Client: How does a small helical binder grip a surface where exposed aromatic rings sit among lysines and arginines? The target is an ASCH domain-containing protein from the Terrabacteria group.

Target sequence: MADKNFYIKFYKDIIPEILVGKKTLEVRPRSLSFLKKAQNSEYAYLTYGPRFGAPTVFAKAKIEDVEVRPFESVTEDDLVQIGYDWSNRPREEFINEYTDWFSKELDKGYEPVWVHFNVTESYDSDMER

Starting binder: HLSPEEMKLMEEVMENLDLRDAYESTGLSQEKIVRFLKKFKEFKKQGASVEEIIEFLDELGEQ

Predicted structure:
């Protein structure tokens, strides 16, 4: 068994949706290094924290699937799993906002990496359950 | 907390998308961040590739 530690950083505002199981999918354009790590990991530690400081781990999640596909391939099930209430907003708005938000990464040749995860442990009892 | 020099080195790491992505996925403790930045400075002097730096990051995160 590989004992590699793999970490995914989140904005703090989405943590409640992650911990209650509403958000089970994260998508961002990623480097080849990230993709290889994700594909070789059974688990990820989910983190938040300052840009230049040590992250805070708030959960451990099982990685259920890792996909590489364009934002335009997003399905309605994906929108539910991404959270942020995207399932109640136009699909085209998701595509346009994510493409704009990550334009630098896309211009560099990064491809959207979709990580499906299932939280198995949580560590912050002060977070909403 | 990082010194002014360490902050400048971290800015350089974050400006390189490949390094930023690798760094964020390794989850380094504060002690390891300082160790990484010291080694990153050495890598720059030696002309190391981004791939070599990422390999060190991955090894450091596994310690």
């Amino acid at each position: 068994m590989a004992d590699k530690n793999f970490y995914i950083k989140f904005y703090k505002d989405i943590i409640p949706e992650i911990l209650v199981g509403k958000k089970t999918l994260e998508v961002r354009p990623r480097s080849l290094s990230f993709l290889k790590k994700a594909q070789n990991s059974e688990y990820a530690y989910l983190t938040y924290g300052p840009r230049f400081g040590a992250p805070t781990v708030f959960a451990k999640a099982k990685i259920e699937d890792v996909e590489v596909r364009p934002f335009e391939s997003v399905t309605e099930d994906d929108l539910v799993q991404i959270g942020y209430d995207w399932s109640n907003r136009p699909r085209e708005e998701f595509i346009n906002e994510y493409t704009d938000w990550f334009s630098k990464e896309l211009d560099k040749g990064y491809e959207p990496v979709w990580v499906h995860f299932n939280v198995t442990e949580s560590y912050d009892s002060d977070m909403e359950r | 907390h990082l010194s002014p020099e360490e902050m400048k080195l971290m800015e350089e790491v974050m400006e390189n998308l490949d390094l930023r992505d690798a760094y964020e996925s390794t989850g380094l403790s504060q002690e390891k961040i300082v160790r990484f930045l010291k080694k990153f400075k050495e890598f720059k002097k030696q002309g190391a590739s981004v791939e070599e730096i990422i390999e060190f990051l991955d090894e450091l995160g596994e310690q």

Consultant: The rings invite nonpolar packing, while the charged groups need polar partners or water. Initially, the binder's first helix covers target Phe52, and its second runs past target Ser31, Phe34 and Tyr7. All structures and binding effects here are computed, not measured.

Client: Would Met14Leu + Leu28Tyr leave the binder holding the target any differently?

Consultant: Yes, more weakly, by prediction. Leu14, in the first helix, lies against target Arg51 and Phe52 as methionine does, and loop position 28 only grazes target Ala54 and Pro55 either way. Binder Leu2 gains contact with Phe52, so the contacts don't explain the decline.

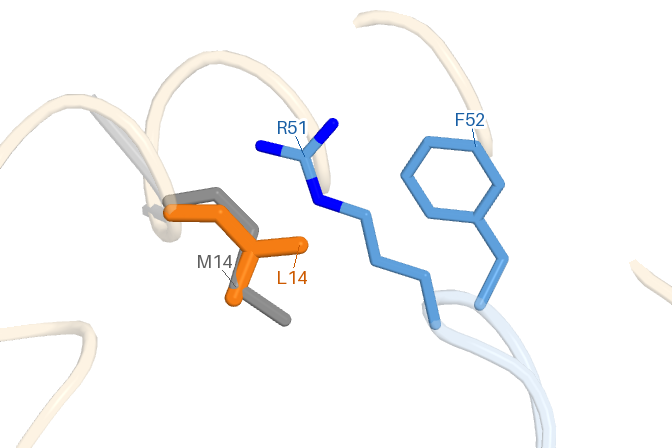
Met14Leu beside target Arg51 and Phe52, with the old side chain gray, the new one orange and target residues blue. Only one of the repeated predictions is pictured each time, with dashes for its possible hydrogen bonds; the text goes by what most predictions agree on, which may be fewer bonds.

Client: Tell me whether Glu24Pro + Ile54Leu leaves binding better or worse.

Consultant: Predicted far worse, with no reliable docked structure. Originally, Glu24 in the second helix just brushes target Tyr7, and Ile54 in the fourth brushes target Ser33. Proline lacks the amide hydrogen a helix needs and may distort this one, though the changes aren't separated.

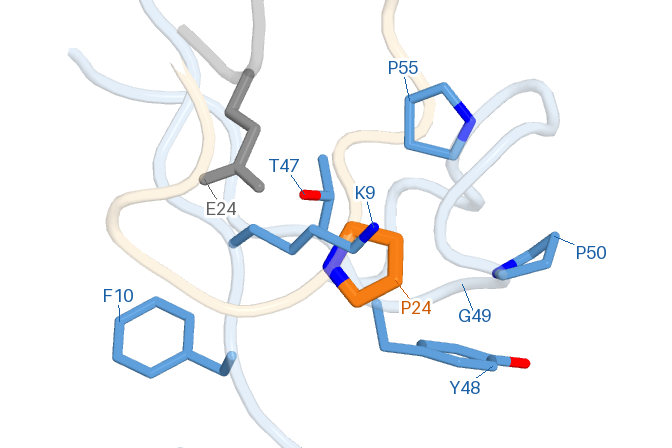
Glu24Pro, overlaid on the earlier pose, near target Lys9, Tyr48 and Pro55.

Client: Does Leu17Gly + Ser25Thr do anything to binding?

Consultant: Yes, it is predicted to strengthen it, and this becomes the running best. Both positions are in the second helix. Gly17 gives up leucine's packing on target Glu105, Lys108 and Tyr110 but keeps the backbone hydrogen bond to Tyr110. Like serine, Thr25 packs against target Phe6 and Phe34, pairs its backbone with Tyr7 and hydrogen-bonds to Lys37. Target Lys108 trades a salt bridge with binder Asp18 for a backbone hydrogen bond with Glu15, and binder Glu62 gains a salt bridge to target Lys4. This variant alone can't apportion the credit.

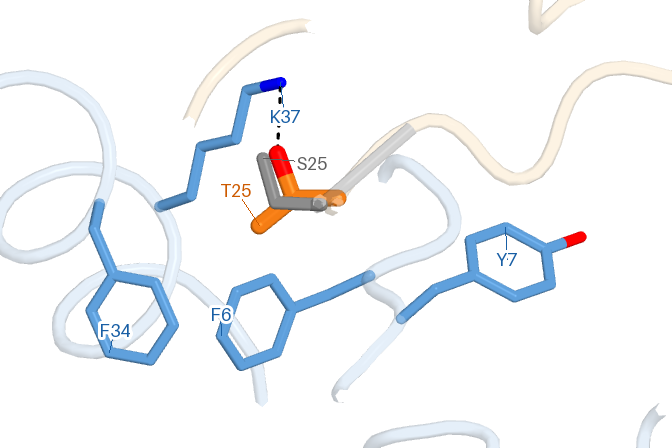
Ser25Thr among target Phe6, Tyr7, Phe34 and Lys37.

Client: Does Asp58Glu weaken the interaction?

Consultant: No, the modelled interaction is essentially unaffected. Asp58, in the fourth helix, forms salt bridges with target Lys4 and Lys37. Glutamate keeps only the latter but also packs against Lys37, which gains a hydrogen bond from binder Thr26. The exchange may simply balance, and Asp58 stays.

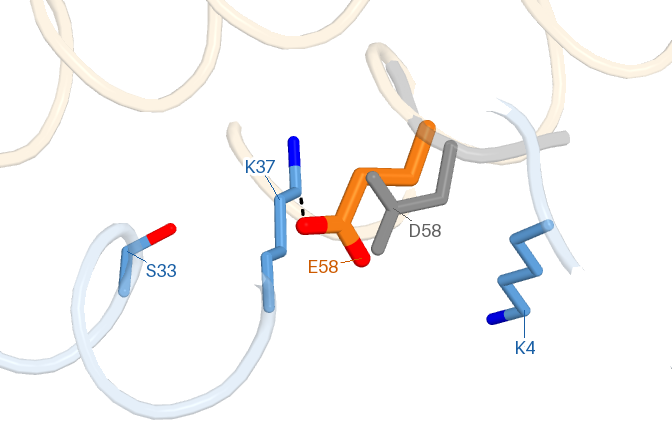
Asp58Glu near target Lys4, Ser33 and Lys37.

Client: Is binding better after Leu2Tyr + Arg20Leu, or not?

Consultant: Not better; predicted about unchanged, so neither is kept. Tyrosine in the opening loop rests on target Phe52, as leucine does. In the second helix, Leu20 loses arginine's salt bridge to target Glu105 and finds no lasting partner. That bridge may be dispensable, unless the tyrosine compensates.

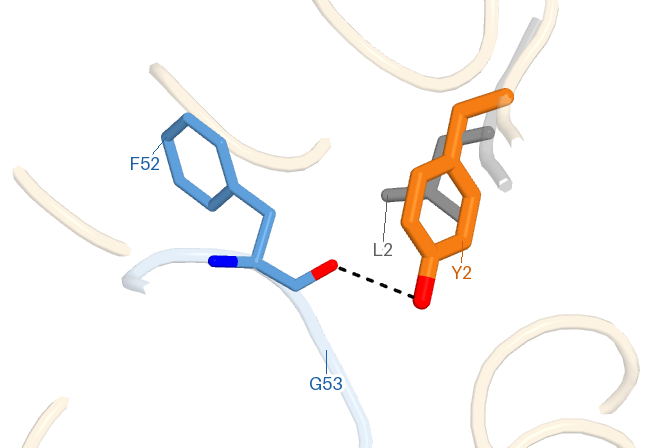
Leu2Tyr beside target Phe52 and Gly53.

Client: Does Thr25Ser make this a better binder?

Consultant: No, a worse one in the predictions. Serine keeps the hydrogen bonds to target Tyr7 and Lys37 and the packing on Phe6, but loses Phe34. This reversal isolates position 25: threonine's extra methyl group probably improves the fit against the rings, while its hydroxyl still serves the lysine.

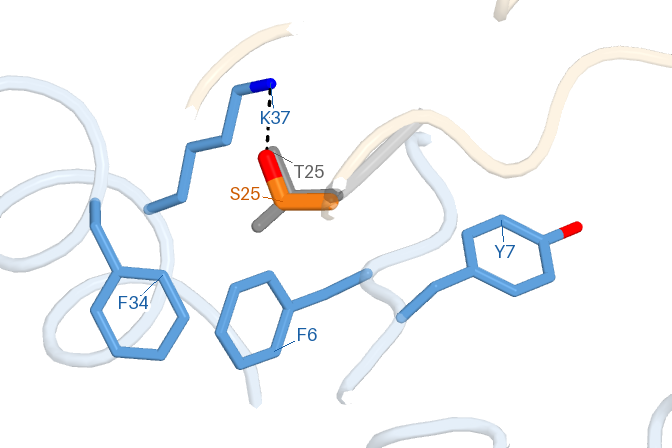
Thr25Ser among target Phe6, Tyr7, Phe34 and Lys37.

Client: Would Gly17Asp + Asp21Glu bind any differently from the running best?

Consultant: Yes, far more weakly, as modelled. Asp17 forms salt bridges with target Lys104 and Lys108 but sits near the like-charged Glu105. Backbone hydrogen bonds from position 17 to target Tyr110 and from binder Glu15 to Lys108 vanish. Glu21, also in the second helix, retains aspartate's contacts with target Ser31 and Phe34. The new bridges may not repay the repulsion and lost backbone fit, though the longer Glu21 could contribute too.

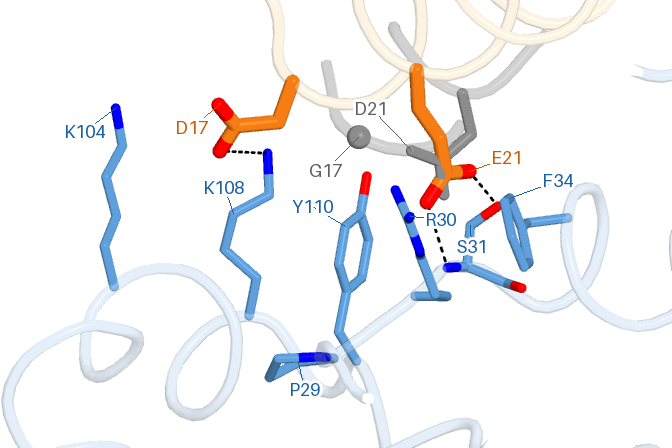
Gly17Asp + Asp21Glu near target Ser31, Phe34, Lys104, Lys108 and Tyr110.

Client: Does Thr26Ser leave binding better or worse?

Consultant: Neither; computed binding looks about equal, and Thr26 stays. Both residues, at the end of the second helix, only skim target Tyr7 and Lys37, so this methyl seems to do little. Binder Glu62 swaps its salt bridge with target Lys4 for a hydrogen bond to the Asn5 backbone.

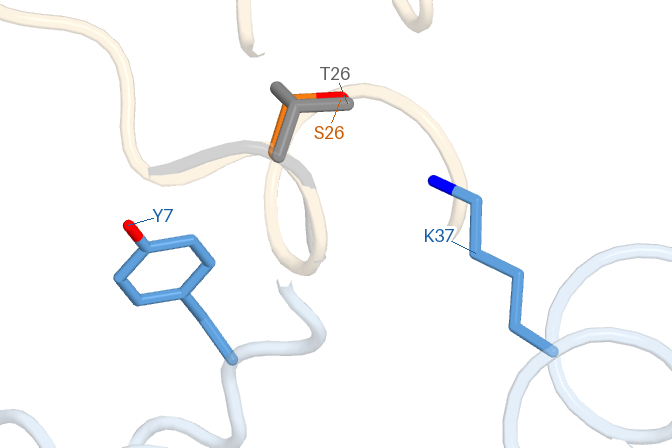
Thr26Ser beside target Tyr7 and Lys37.

Client: Does Leu2Trp + Asp18Leu affect binding at all?

Consultant: Yes, it greatly weakens predicted binding. Trp2 still covers target Phe52. In the second helix, Asp18 lies against target Ser31, whereas leucine moves to Glu105 and Tyr110. New contacts with target Lys9 and Tyr110 appear elsewhere, but binder Glu15 and Gly17 lose their backbone hydrogen bonds and Arg20 its salt bridge. The binder seems to shift, and either change could be responsible.

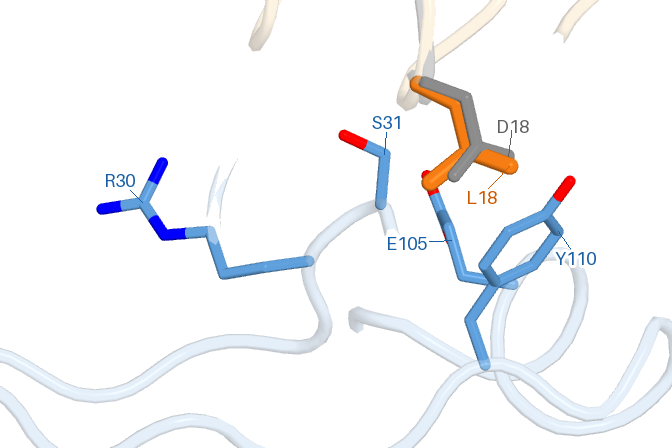
Asp18Leu, with the old binder overlaid on the new pose, near target Ser31, Glu105 and Tyr110.

Client: Does Asp18Asn + Glu62Phe weaken the interaction?

Consultant: Yes, in the model it does. Asn18 keeps its packing on target Ser31 and adds hydrogen bonds to Ser31 and the Ser33 backbone. Phe62, in the fourth helix, packs on target Asp3 and Lys4 but gives up glutamate's salt bridge to Lys4. Removing two negative charges near a lysine-rich surface may outweigh the added bonds.

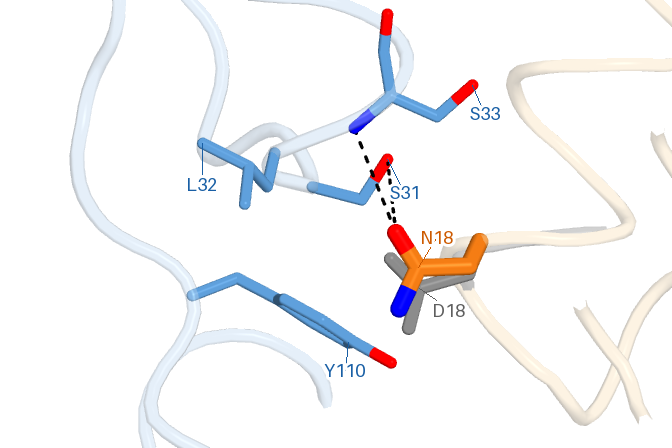
Asp18Asn near target Ser31, Ser33 and Tyr110.

Client: Is binding better after Met7Gln + Tyr23Glu?

Consultant: No, it's predicted to be far worse, and no trustworthy pose emerges. In the running best, Met7 in the first helix packs on target Phe52, and Tyr23 in the second lightly touches Phe52 and Gly53. Making both more polar plausibly strips nonpolar cover from that ring, or unsettles the binder's fold.

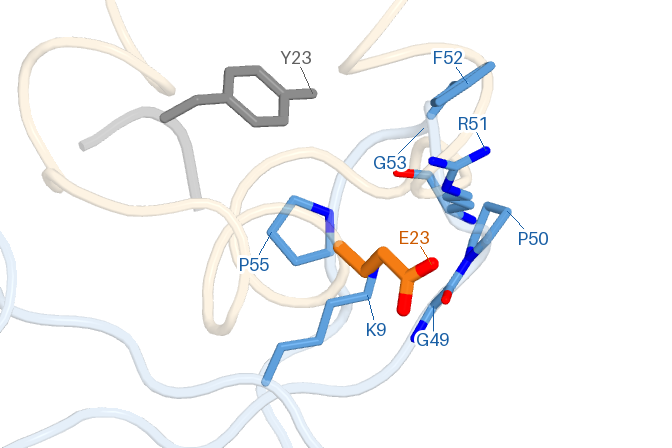
Tyr23Glu, overlaid on the earlier pose, near target Arg51, Phe52 and Gly53.

Client: Does Ser29Trp make a better binder?

Consultant: No, a worse one, by prediction. Serine, in the loop after the second helix, hardly reaches target Ala54. Tryptophan packs against it, and binder Thr26 gains a hydrogen bond to target Lys37. Those gains don't account for the result.

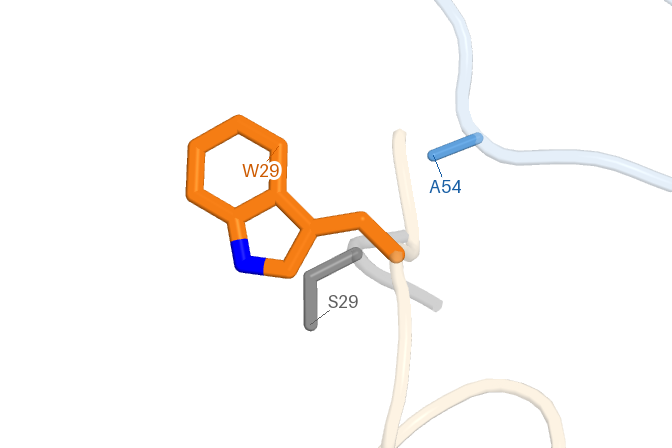
Ser29Trp beside target Ala54.

Client: Would Thr25Ser + Gly27Ala alter binding?

Consultant: Yes, it is expected to be weaker. Ser25 again loses target Phe34. In the adjoining loop, Ala27 packs on target Tyr7, which glycine scarcely touches, and binder Asp21 gains contact with target Arg30. These additions apparently don't make up for the missing methyl.

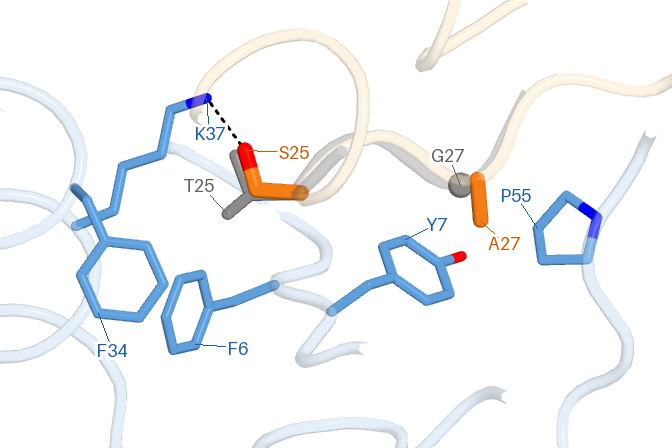
Thr25Ser + Gly27Ala near target Phe6, Tyr7, Phe34 and Lys37.

Client: Tell me whether Glu24Tyr leaves binding better or worse.

Consultant: Better, as predicted, and it becomes the running best. Glutamate only grazes target Tyr7 and Arg30, while tyrosine packs on target Lys9, probably using its ring against the lysine's hydrocarbon stretch. Binder Gly17 and Asp18 gain hydrogen bonds to target Ser31, and Asp18 another to the Ser33 backbone, suggesting a better-seated helix. Binder Glu62 loses its salt bridge to target Lys4.

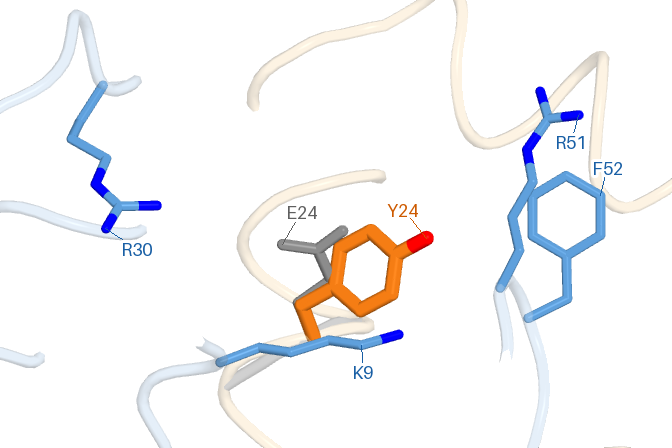
Glu24Tyr near target Lys9, Arg30, Arg51 and Phe52.

Client: Does Glu11Gln + Thr26Tyr do anything to binding?

Consultant: Yes, predicted binding falls sharply, with no dependable pose. In the running best, Glu11 in the first helix forms a salt bridge with target Arg51 and packs on Phe52, while Thr26 hydrogen-bonds to target Lys37. Glutamine removes the charge, and tyrosine may be too bulky; either could be the cause.

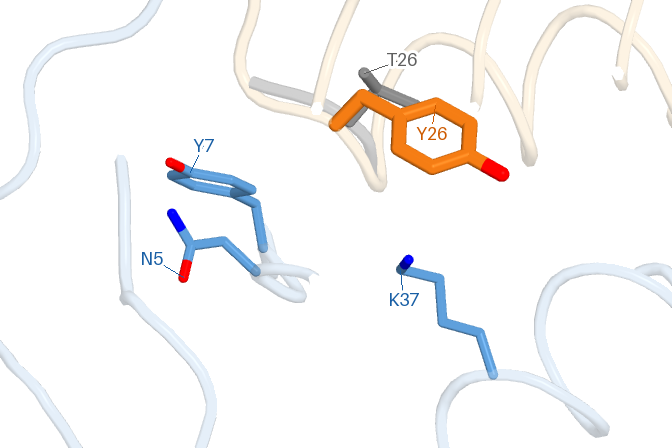
Thr26Tyr near target Asn5, Tyr7 and Lys37.

Client: Does Tyr23Phe + Asp58Glu weaken the interaction?

Consultant: No, it's essentially unaffected in the predictions, and neither is kept. Phe23 loses tyrosine's hydrogen bond to the target Phe52 backbone and only brushes Arg51 and Phe52. Glu58 retains both salt bridges, to target Lys4 and Lys37, and adds packing on Lys37. Binder Asp18 loses a hydrogen bond to target Ser31. Since Asp58Glu alone is neutral in the earlier design, the tyrosine's hydroxyl looks dispensable.

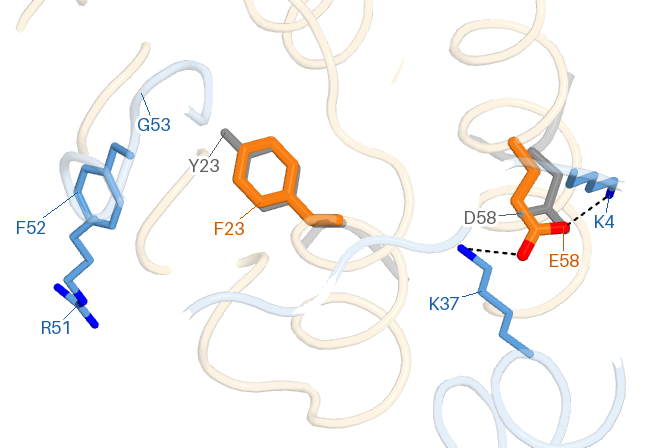
Tyr23Phe + Asp58Glu near target Lys4, Lys37, Arg51 and Phe52.

Client: Which design comes out best overall?

Consultant: The one carrying Leu17Gly + Glu24Tyr + Ser25Thr. It is predicted to bind far better than the start, with a confidently modelled interface.

Final binder: HLSPEEMKLMEEVMENGDLRDAYYTTGLSQEKIVRFLKKFKEFKKQGASVEEIIEFLDELGEQ

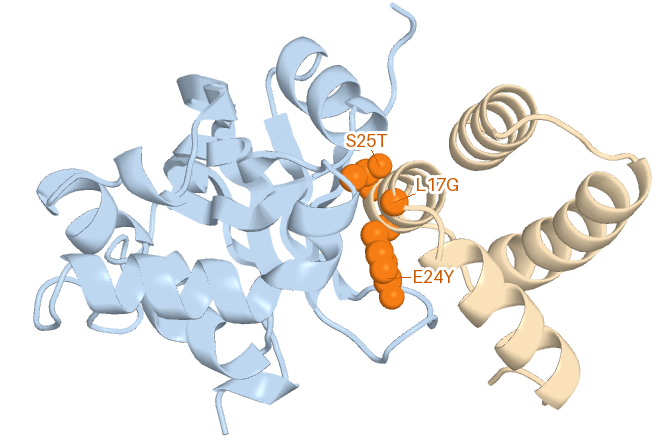
The final complex, with the target pale blue, the binder pale orange and side chains that differ from the start as orange spheres.

Client: So what does this target want from a binder?

Consultant: The predictions favor a closely seated second helix. The clearest preferences are threonine at binder position 25, against target Phe6 and Phe34, and tyrosine at 24, against target Lys9. Glycine at 17 and aspartates at 18 and 21 supply hydrogen bonds around target Ser31 and Tyr110, though none is varied alone.

The favored design also surrounds target Phe52 with nonpolar Leu2, Met7, Met10 and Met14, and sets acids against basic residues: binder Glu11 at target Arg51, and binder position 58, either aspartate or glutamate, at Lys4 and Lys37. Position 26 accepts either small hydroxyl side chain, and 23 appears to accept tyrosine or phenylalanine.

The predictions argue against serine at 25 and tryptophan at 29. On paired changes only, they also caution against proline at 24, aspartate at 17, bulk at 26, more polar residues at 7 and 23, and removing the acids at 11 and 18. Extra contacts alone are no promise of better predicted binding.